# Side-chain replacements in a minibinder against an arsenical resistance operon repressor

The starting design was a helical minibinder of 94 residues, modelled against the arsenical resistance operon repressor of Gammaproteobacteria.

Target sequence: MPDPIMEAMMLLTPLQLFKNLSDETRLGIVLLLKEMGELCVCDLCTALDEPQPKISRHLAMLRECGLLLDRKQGKWVHYRLSPHIPSWSAQVIEQAWLSQQDNIQVIARKLTVANGATRSKTICL

Starting binder sequence: HLKGIFAEPFKARYKFFKENPDADFEEFEAAFDEFYDEDDAGSADFVYYLFMDYQEKRDKITSDEDLLNFMKSYIREMVDDDEEDFEFYVSLLQ

Structure prediction before any mutation:
């Protein structure tokens, strides 16, 4: 059976990365997860001011291409950037994040204020 | 291919709402445990939030037409302005 890490490395090409990030919502999700670490759907909806059906569809796309991992904790699902993406991919995301730090910080503060939580932690209802 | 990523879960939930309009979340979740892959938590999110939206609007869903319109409205929000995907998902509600 193919190694899942080996299979993920073979699937994520530059074309696939750029096609997936060529969407304002998907890019926003990726950069927020880079900034915050781990978030639930409701956090992403609040931060990006988008309806949950739209956010859920984009999360599924990002997971399918190997950019995100999810985990279920009780009835809540948490999303984070995959630690298994190639280093060139992680560097592209890092540079995009650096170019948008002011905007991302403003968006991230919305979650901290709304939830009353620390900056590194979010609460999904 | 990402076009139909929620096709089977979406069809199954539409049928469930038609047949079980007053089911609670535990009944709803239990009916679809066989569709959950424990490694595919994204489908669980979709199912959970679809149910929550349905339950919030339940008192206004009193006919098959109301249910169909609810599902179409959910599809519109899910796909936004992607008309090709909108028509695809709507075709599943036959």
């Amino acid at each position: 059976m193919p190694d899942p890490i080996m299979e993920a490395m073979m699937l994520l090409t530059p074309l696939q990365l750029f096609k997936n990030l060529s969407d304002e919502t998907r890019l926003g999700i990726v950069l927020l997860l880079k900034e915050m670490g781990e978030l639930c759907v409701c956090d992403l909806c609040t931060a990006l001011d988008e309806p949950q059906p739209k956010i859920s569809r984009h999360l599924a796309m990002l997971r399918e291409c190997g950019l995100l991992l999810d985990r279920k904790q009780g009835k809540w699902v948490h999303y984070r950037l995959s630690p298994h993406i190639p280093s060139w991919s992680a560097q592209v995301i890092e540079q995009a994040w650096l170019s948008q730090q002011d905007n991302i910080q403003v968006i991230a503060r919305k979650l901290t204020v709304a939830n009353g939580a620390t900056r590194s932690k979010t609460i999904c209802l | 291919h990402l076009k139909g990523i929620f096709a089977e879960p979406f069809k199954a939930r539409y049928k469930f709402f038609k047949e079980n309009p007053d089911a609670d979340f535990e009944e709803f979740e239990a009916a679809f445990d066989e569709f959950y892959d424990e490694d595919d938590a994204g489908s669980a999110d979709f199912v959970y939030y679809l149910f929550m939206d349905y339950q919030e609007k339940r008192d206004k869903i009193t006919s098959d037409e109301d249910l169909l319109n609810f599902m179409k409205s959910y599809i519109r929000e899910m796909v936004d302005d992607d008309e090709e995907d909108f028509e695809f998902y709507v075709s599943l509600l036959q």

Binder residues L2, I5 and F6 lay along the target helix carrying R57, A60 and E64. The binder's third helix reached the neighbouring target strands through A41, G42 and D45, while its fourth helix gathered Y74, E77 and M78 around target P53. Binder aspartates formed salt bridges with basic target residues: D40 with R63, D80 with K54, and both D82 and D85 with R57.

Each variant was made from, and compared with, the best design so far, called the template. All structures and binding outcomes were computed, and none was measured.

## 1. F6L, D45E and Y48M

Together, F6L, D45E and Y48M were predicted to boost binding, and this variant became the template. L6 stayed against target R57 and A60 but left S56, E45 preserved the hydrogen bond to target Y79, and M48 gave up the tyrosine's contact with target W76. These contacts did not explain the gain.

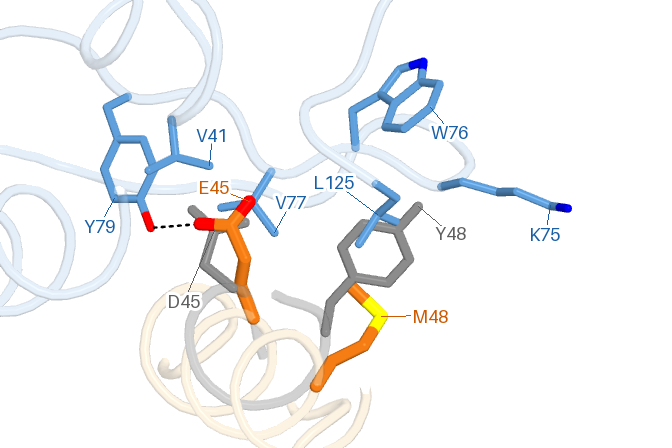
D45E and Y48M near target V41, W76, V77 and Y79, with old side chains in gray, new ones in orange and target residues in blue. The close-ups each come from a single predicted structure, whose polar contacts are dashed; some don't hold up in repeat predictions, and the text doesn't count them.

## 2. A41V, Y49V and M52L

Predicted binding was weaker with A41V, Y49V and M52L. Binder position 41 still met target V77, and L52 only grazed target W76. V49 kept target Q52 but exchanged target V41 for P53. A short, branched side chain may have fitted poorly there, although no replacement was tested alone.

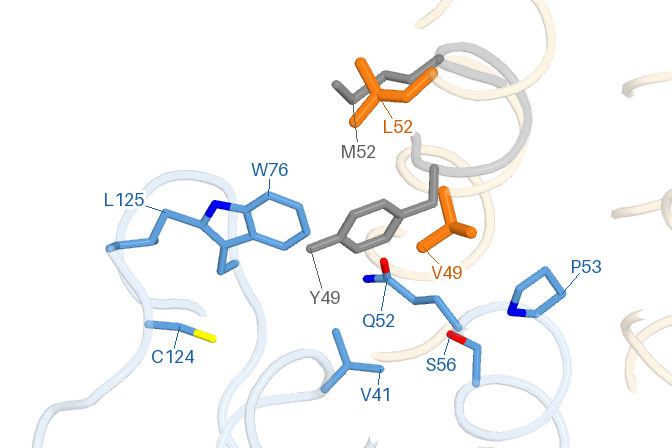
Y49V and M52L beside target V41, Q52, P53 and W76.

## 3. G42M

G42M alone was inferior by the score. The methionine reached target A60, R63 and Y79, but the glycine's backbone hydrogen bond to target D70 disappeared, and binder I5 and L6 lost contacts along the target helix. In this template, the added bulk seemingly came at the expense of existing interactions.

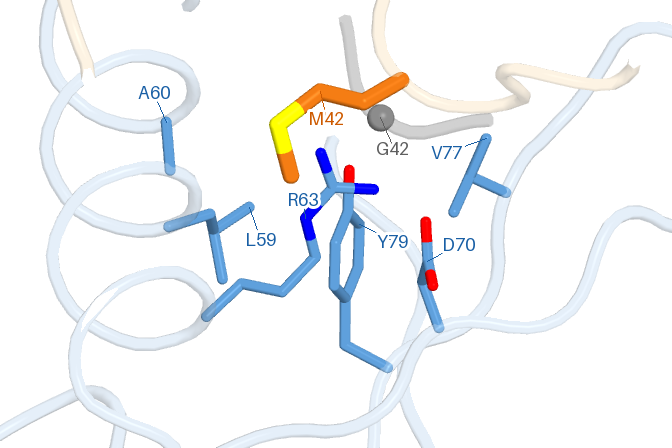
G42M among target A60, R63, D70 and Y79.

## 4. L6R, D39I and V79L

The combination of L6R, D39I and V79L was predicted to diminish binding greatly. R6 abandoned the leucine's place against target R57 and A60, plausibly repelled by R57, and I39 found no lasting partner. L79 added a backbone hydrogen bond to target R57, but binder I5 and A41 lost packing.

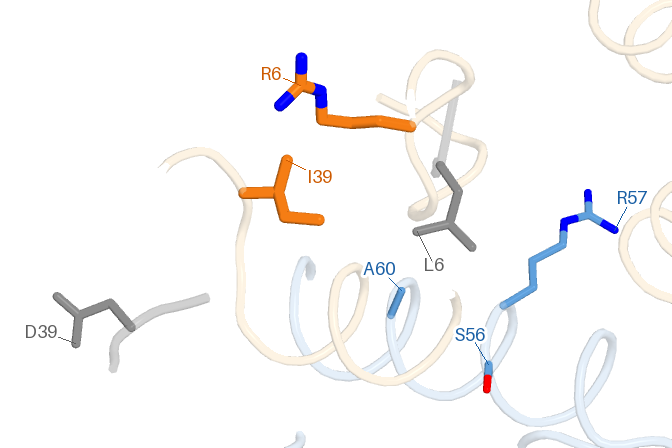
L6R and D39I with target S56, R57 and A60.

## 5. M78E

With M78E, predicted binding was far weaker. The methionine had rested against target P53 and R57, whereas the variant could not be placed reliably on the target. The position probably needed nonpolar packing more than another negative charge near the arginine.

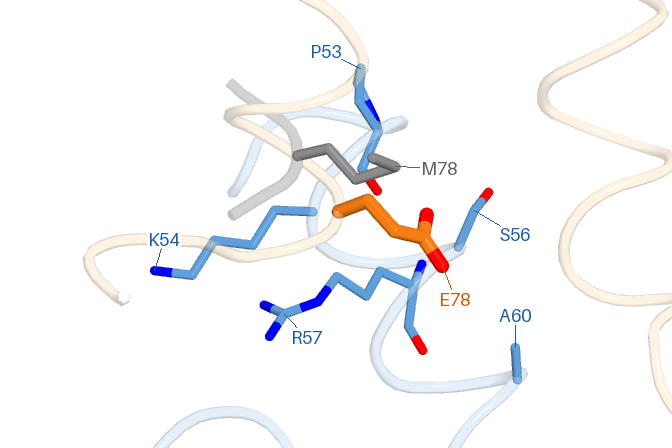
M78E near target P53 and R57, with the variant laid onto the template's pose.

## 6. D39L, Y49F and M78R

The variant carrying D39L, Y49F and M78R was markedly inferior by the score. The binder shifted: L39 made a backbone hydrogen bond to target K72, F49 added target C42 and W76, and R78 left target R57 while hydrogen-bonding to Q52. Binder I5 and L6 lost contacts on the target helix, which the new interactions apparently failed to offset.

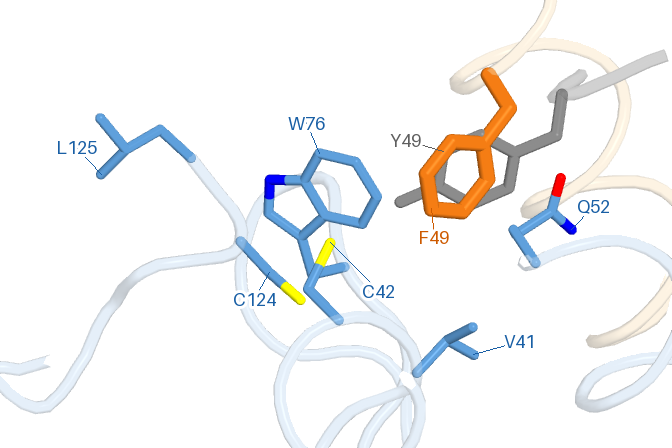
Y49F beside target V41, C42, Q52 and W76.

## 7. E77Y

E77Y was predicted to diminish binding sharply. The glutamate had lain against target P53, and no dependable arrangement emerged with tyrosine. Either the bulky ring or the loss of negative charge near a basic target surface could have been responsible.

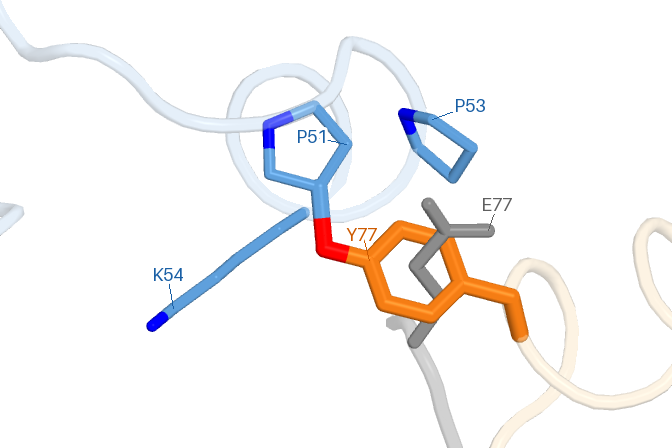
E77Y near target P51, P53 and K54.

## 8. L6E, G42L and E77Q

L6E, G42L and E77Q gave weaker predicted binding. In a shifted pose, L42 met target A60 and Y79 without the backbone bond to D70, and Q77 touched target P51 as well as P53. E6 lost the leucine's packing, suggesting, as R6 had, that a charged side chain was ill suited to the spot beside target A60.

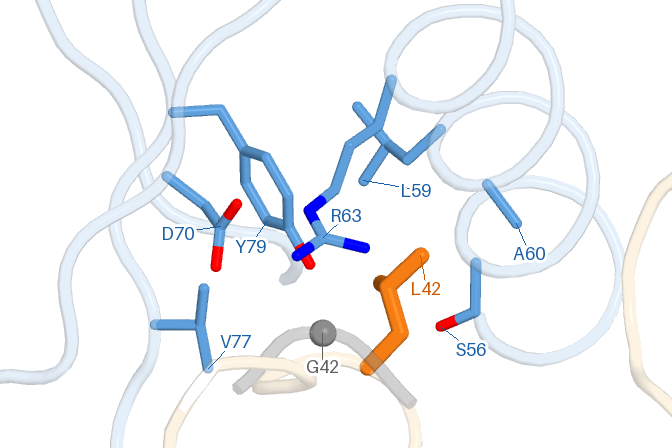
G42L among target A60, R63, D70 and Y79.

## 9. E77Q and D80R

Pairing E77Q with D80R produced a variant far inferior by the score. Its position on the target was uncertain. Binder D80 had formed a salt bridge with target K54, so arginine probably turned attraction into repulsion, although a contribution from Q77 could not be excluded.

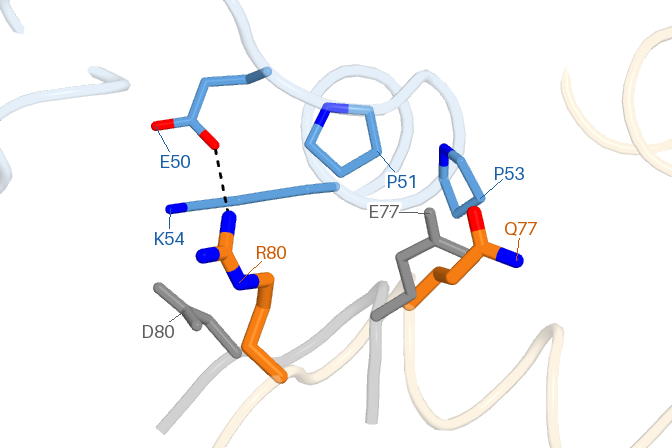
E77Q and D80R near target P51, P53 and K54.

## 10. E45D and M52Q

Predicted binding became weaker after E45D and M52Q. D45 retained the glutamate's contacts with target V41, V77 and Y79, and binder Q52 gained a hydrogen bond to the backbone of target T122. Binder L6 lost target A60, but the contacts offered no clear cause.

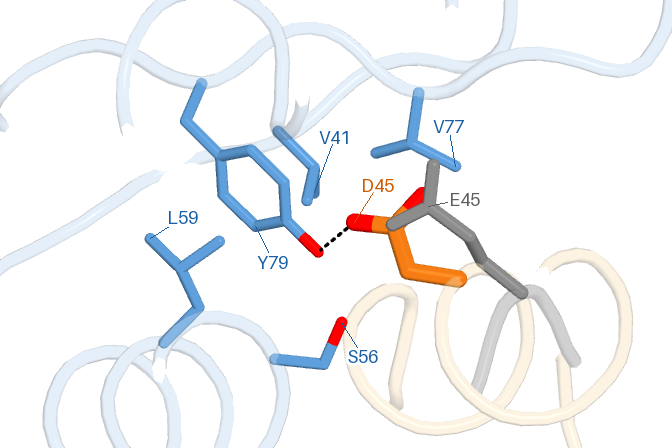
E45D beside target V41, V77 and Y79.

## 11. V79L

The single replacement V79L was predicted to diminish binding substantially. Leucine touched target R57 as valine had, yet binder D85 lost its salt bridge to that arginine, and binder L6 lost target R57 and A60. The slightly larger side chain may have disturbed how the binder enclosed R57.

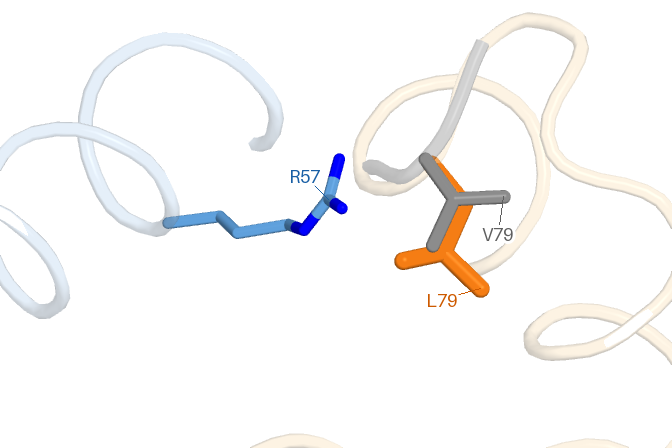
V79L beside target R57.

## 12. Y36G and D40T

Y36G with D40T proved inferior by the score. The original loop residues had only brushed target K72 and R63, respectively, and neither successor held a contact. A more flexible loop or the removal of an acid near target R63 might have accounted for the decline.

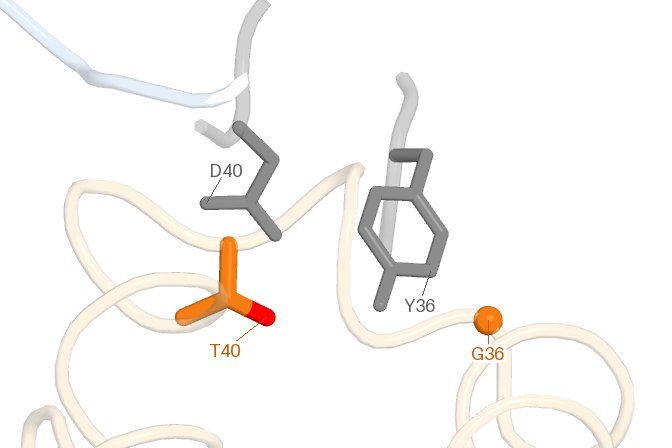
Y36G and D40T, with the old binder laid onto the new pose and no target residue close enough to draw.

## 13. D40K, F46H and Y49Q

Predicted binding was much weaker for D40K, F46H and Y49Q. In the template, D40 and F46 had lightly touched target R63 and S56, and Y49 had leaned on target V41 and Q52. The variant yielded no trustworthy complex, so repulsion between K40 and target R63 remained only one possible cause.

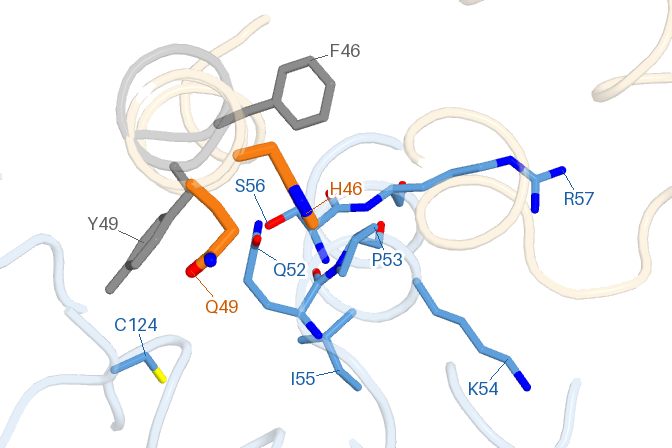
Y49Q and F46H near target Q52, P53 and S56, with the variant superimposed on the template's pose.

## 14. A41L and S43Y

A41L and S43Y were jointly predicted to diminish binding by a wide margin. L41 extended beyond target V77 to D70, R71 and K72, while Y43 lost the serine's faint contact with target R63. Binder I5 and L6 both lost target A60, suggesting that the added bulk eased the binder's first helix off its site.

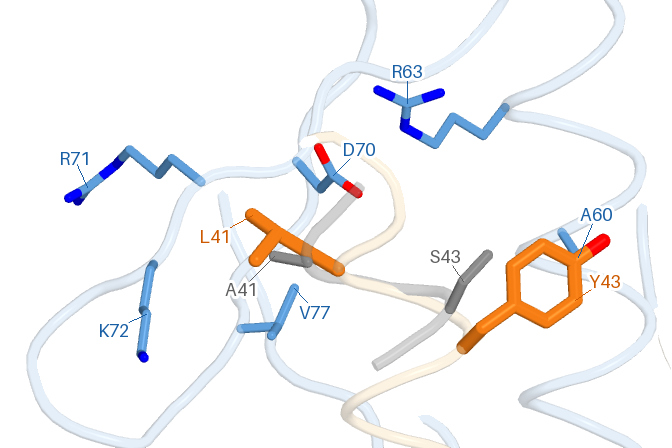
A41L and S43Y with target R63, D70, R71, K72 and V77.

## 15. L6F, E45F and D82E

The set L6F, E45F and D82E was greatly inferior by the score. No bound arrangement could be assigned with confidence. F6 had been accommodated in the starting design, which cast more suspicion on the others: F45 could not hydrogen-bond to target Y79, and E82 lengthened a salt-bridge partner of target R57.

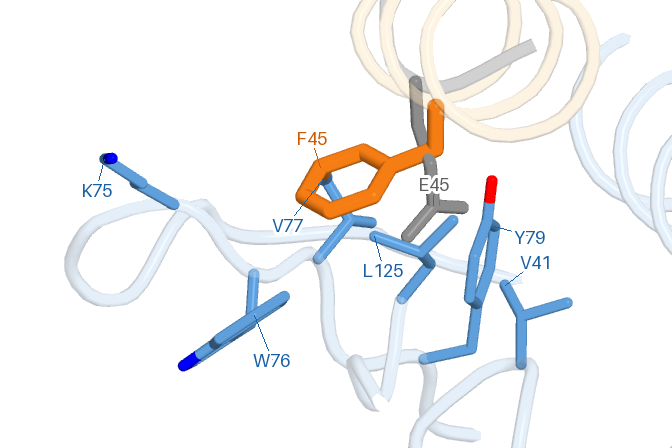
E45F near target V41, W76, V77 and Y79.

## 16. Y49L

Predicted binding was stronger with Y49L, which was carried into the new template. Leucine kept the tyrosine's contact with target Q52 and traded target V41 for L125. A medium-sized nonpolar side chain may have suited this hydrophobic patch better than a ring bearing a hydroxyl.

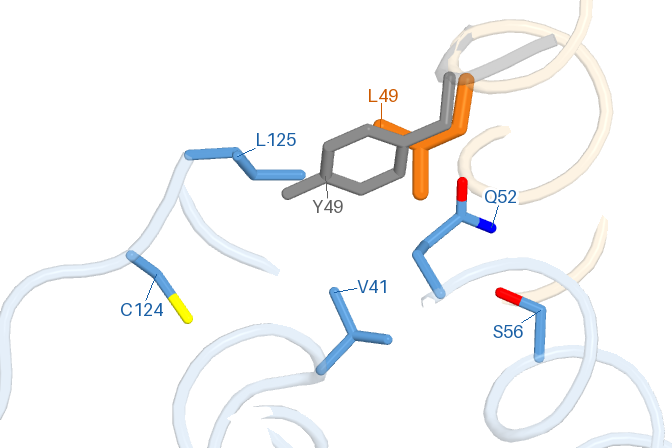
Y49L beside target V41, Q52 and L125.

## 17. R13V and G42M

R13V with G42M was superior by the score, and both entered the template. Binder position 13 had no persistent target contact before or after. M42 settled among target L59, A60, R63, D70 and Y79, this time keeping the backbone hydrogen bond to D70. Since G42M had been unfavorable in variant 3, its fit apparently depended on context, whether supplied by V13, L49 or both.

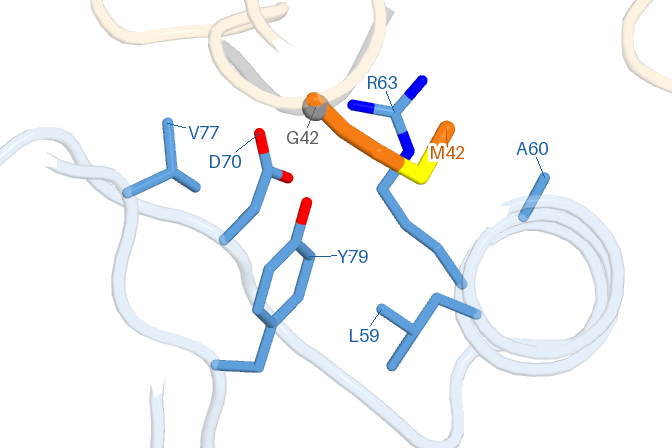
G42M among target L59, A60, R63, D70 and Y79.

## 18. Y36I, D40A and D85S

Y36I, D40A and D85S left predicted binding far weaker. I36 lost a marginal contact with target K72, A40 gave up the salt bridge that D40 made to target R63 in this template, and S85 offered target R57 a hydrogen bond in place of a salt bridge. Lost charge pairing was a likely cause, though binder A41, M42 and E45 also shed some packing.

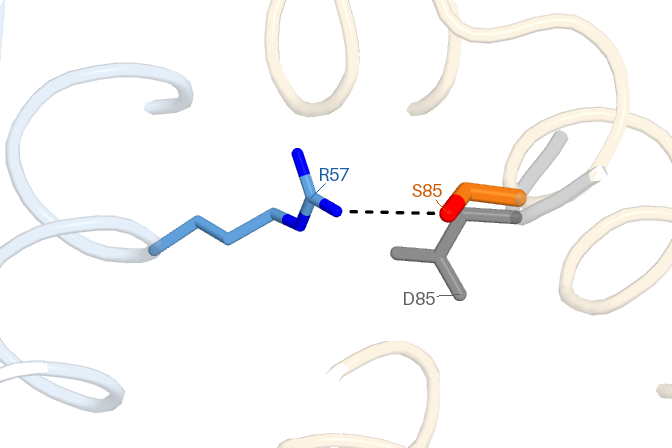
D85S beside target R57.

## 19. L49F

L49F left predicted binding essentially unchanged, and the template kept leucine. Phenylalanine retained target Q52 and met target V41 and W76 instead of I123. The two nonpolar side chains appeared to find different but comparable packing.

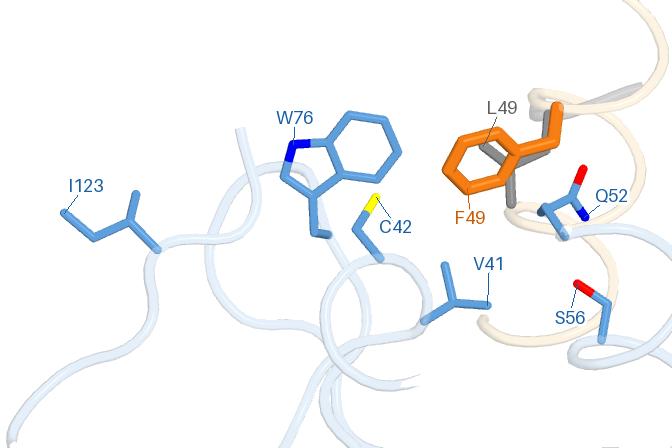
L49F with target V41, Q52, W76 and I123.

## The final design and the target's preferences

The best design was variant 17, which carried F6L, R13V, G42M, D45E, Y48M and Y49L. Its predicted binding was far stronger than that of the starting design, and its interface was modelled with confidence.

Final binder sequence: HLKGILAEPFKAVYKFFKENPDADFEEFEAAFDEFYDEDDAMSAEFVMLLFMDYQEKRDKITSDEDLLNFMKSYIREMVDDDEEDFEFYVSLLQ

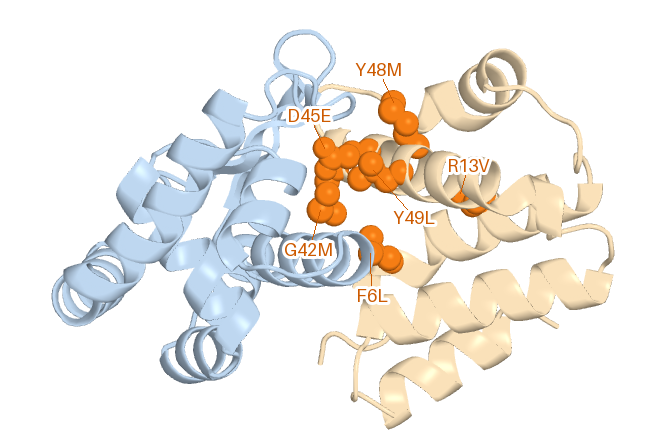
The whole final complex, with the target in pale blue, the binder in pale orange and side chains that differ from the start as orange spheres.

The predictions favored a binder that met the target's basic helix with acids: D40 for target R63, D80 for target K54, and D82 and D85 for target R57. They also favored nonpolar packing along that helix, with binder L2, I5 and L6 around target A60 and M61, M78 against target P53 and R57, and a compact V79 beside R57. Glutamate was preferred to tyrosine at binder position 77, next to target P53.

On the binder's third helix, the favored pattern was a small A41, an acid at 45 hydrogen-bonded to target Y79, and leucine or phenylalanine at 49. Methionine at 42 belonged to an improved design only when the backbone bond to target D70 survived.

The clearest replacements to avoid, each unfavorable alone, were M78E, E77Y and V79L. Combined variants also argued, less directly, against charge at binder position 6 and against removing or reversing the salt-bridging acids. New contacts elsewhere did not improve predicted binding when binder I5 and L6 lost their hold on the target helix.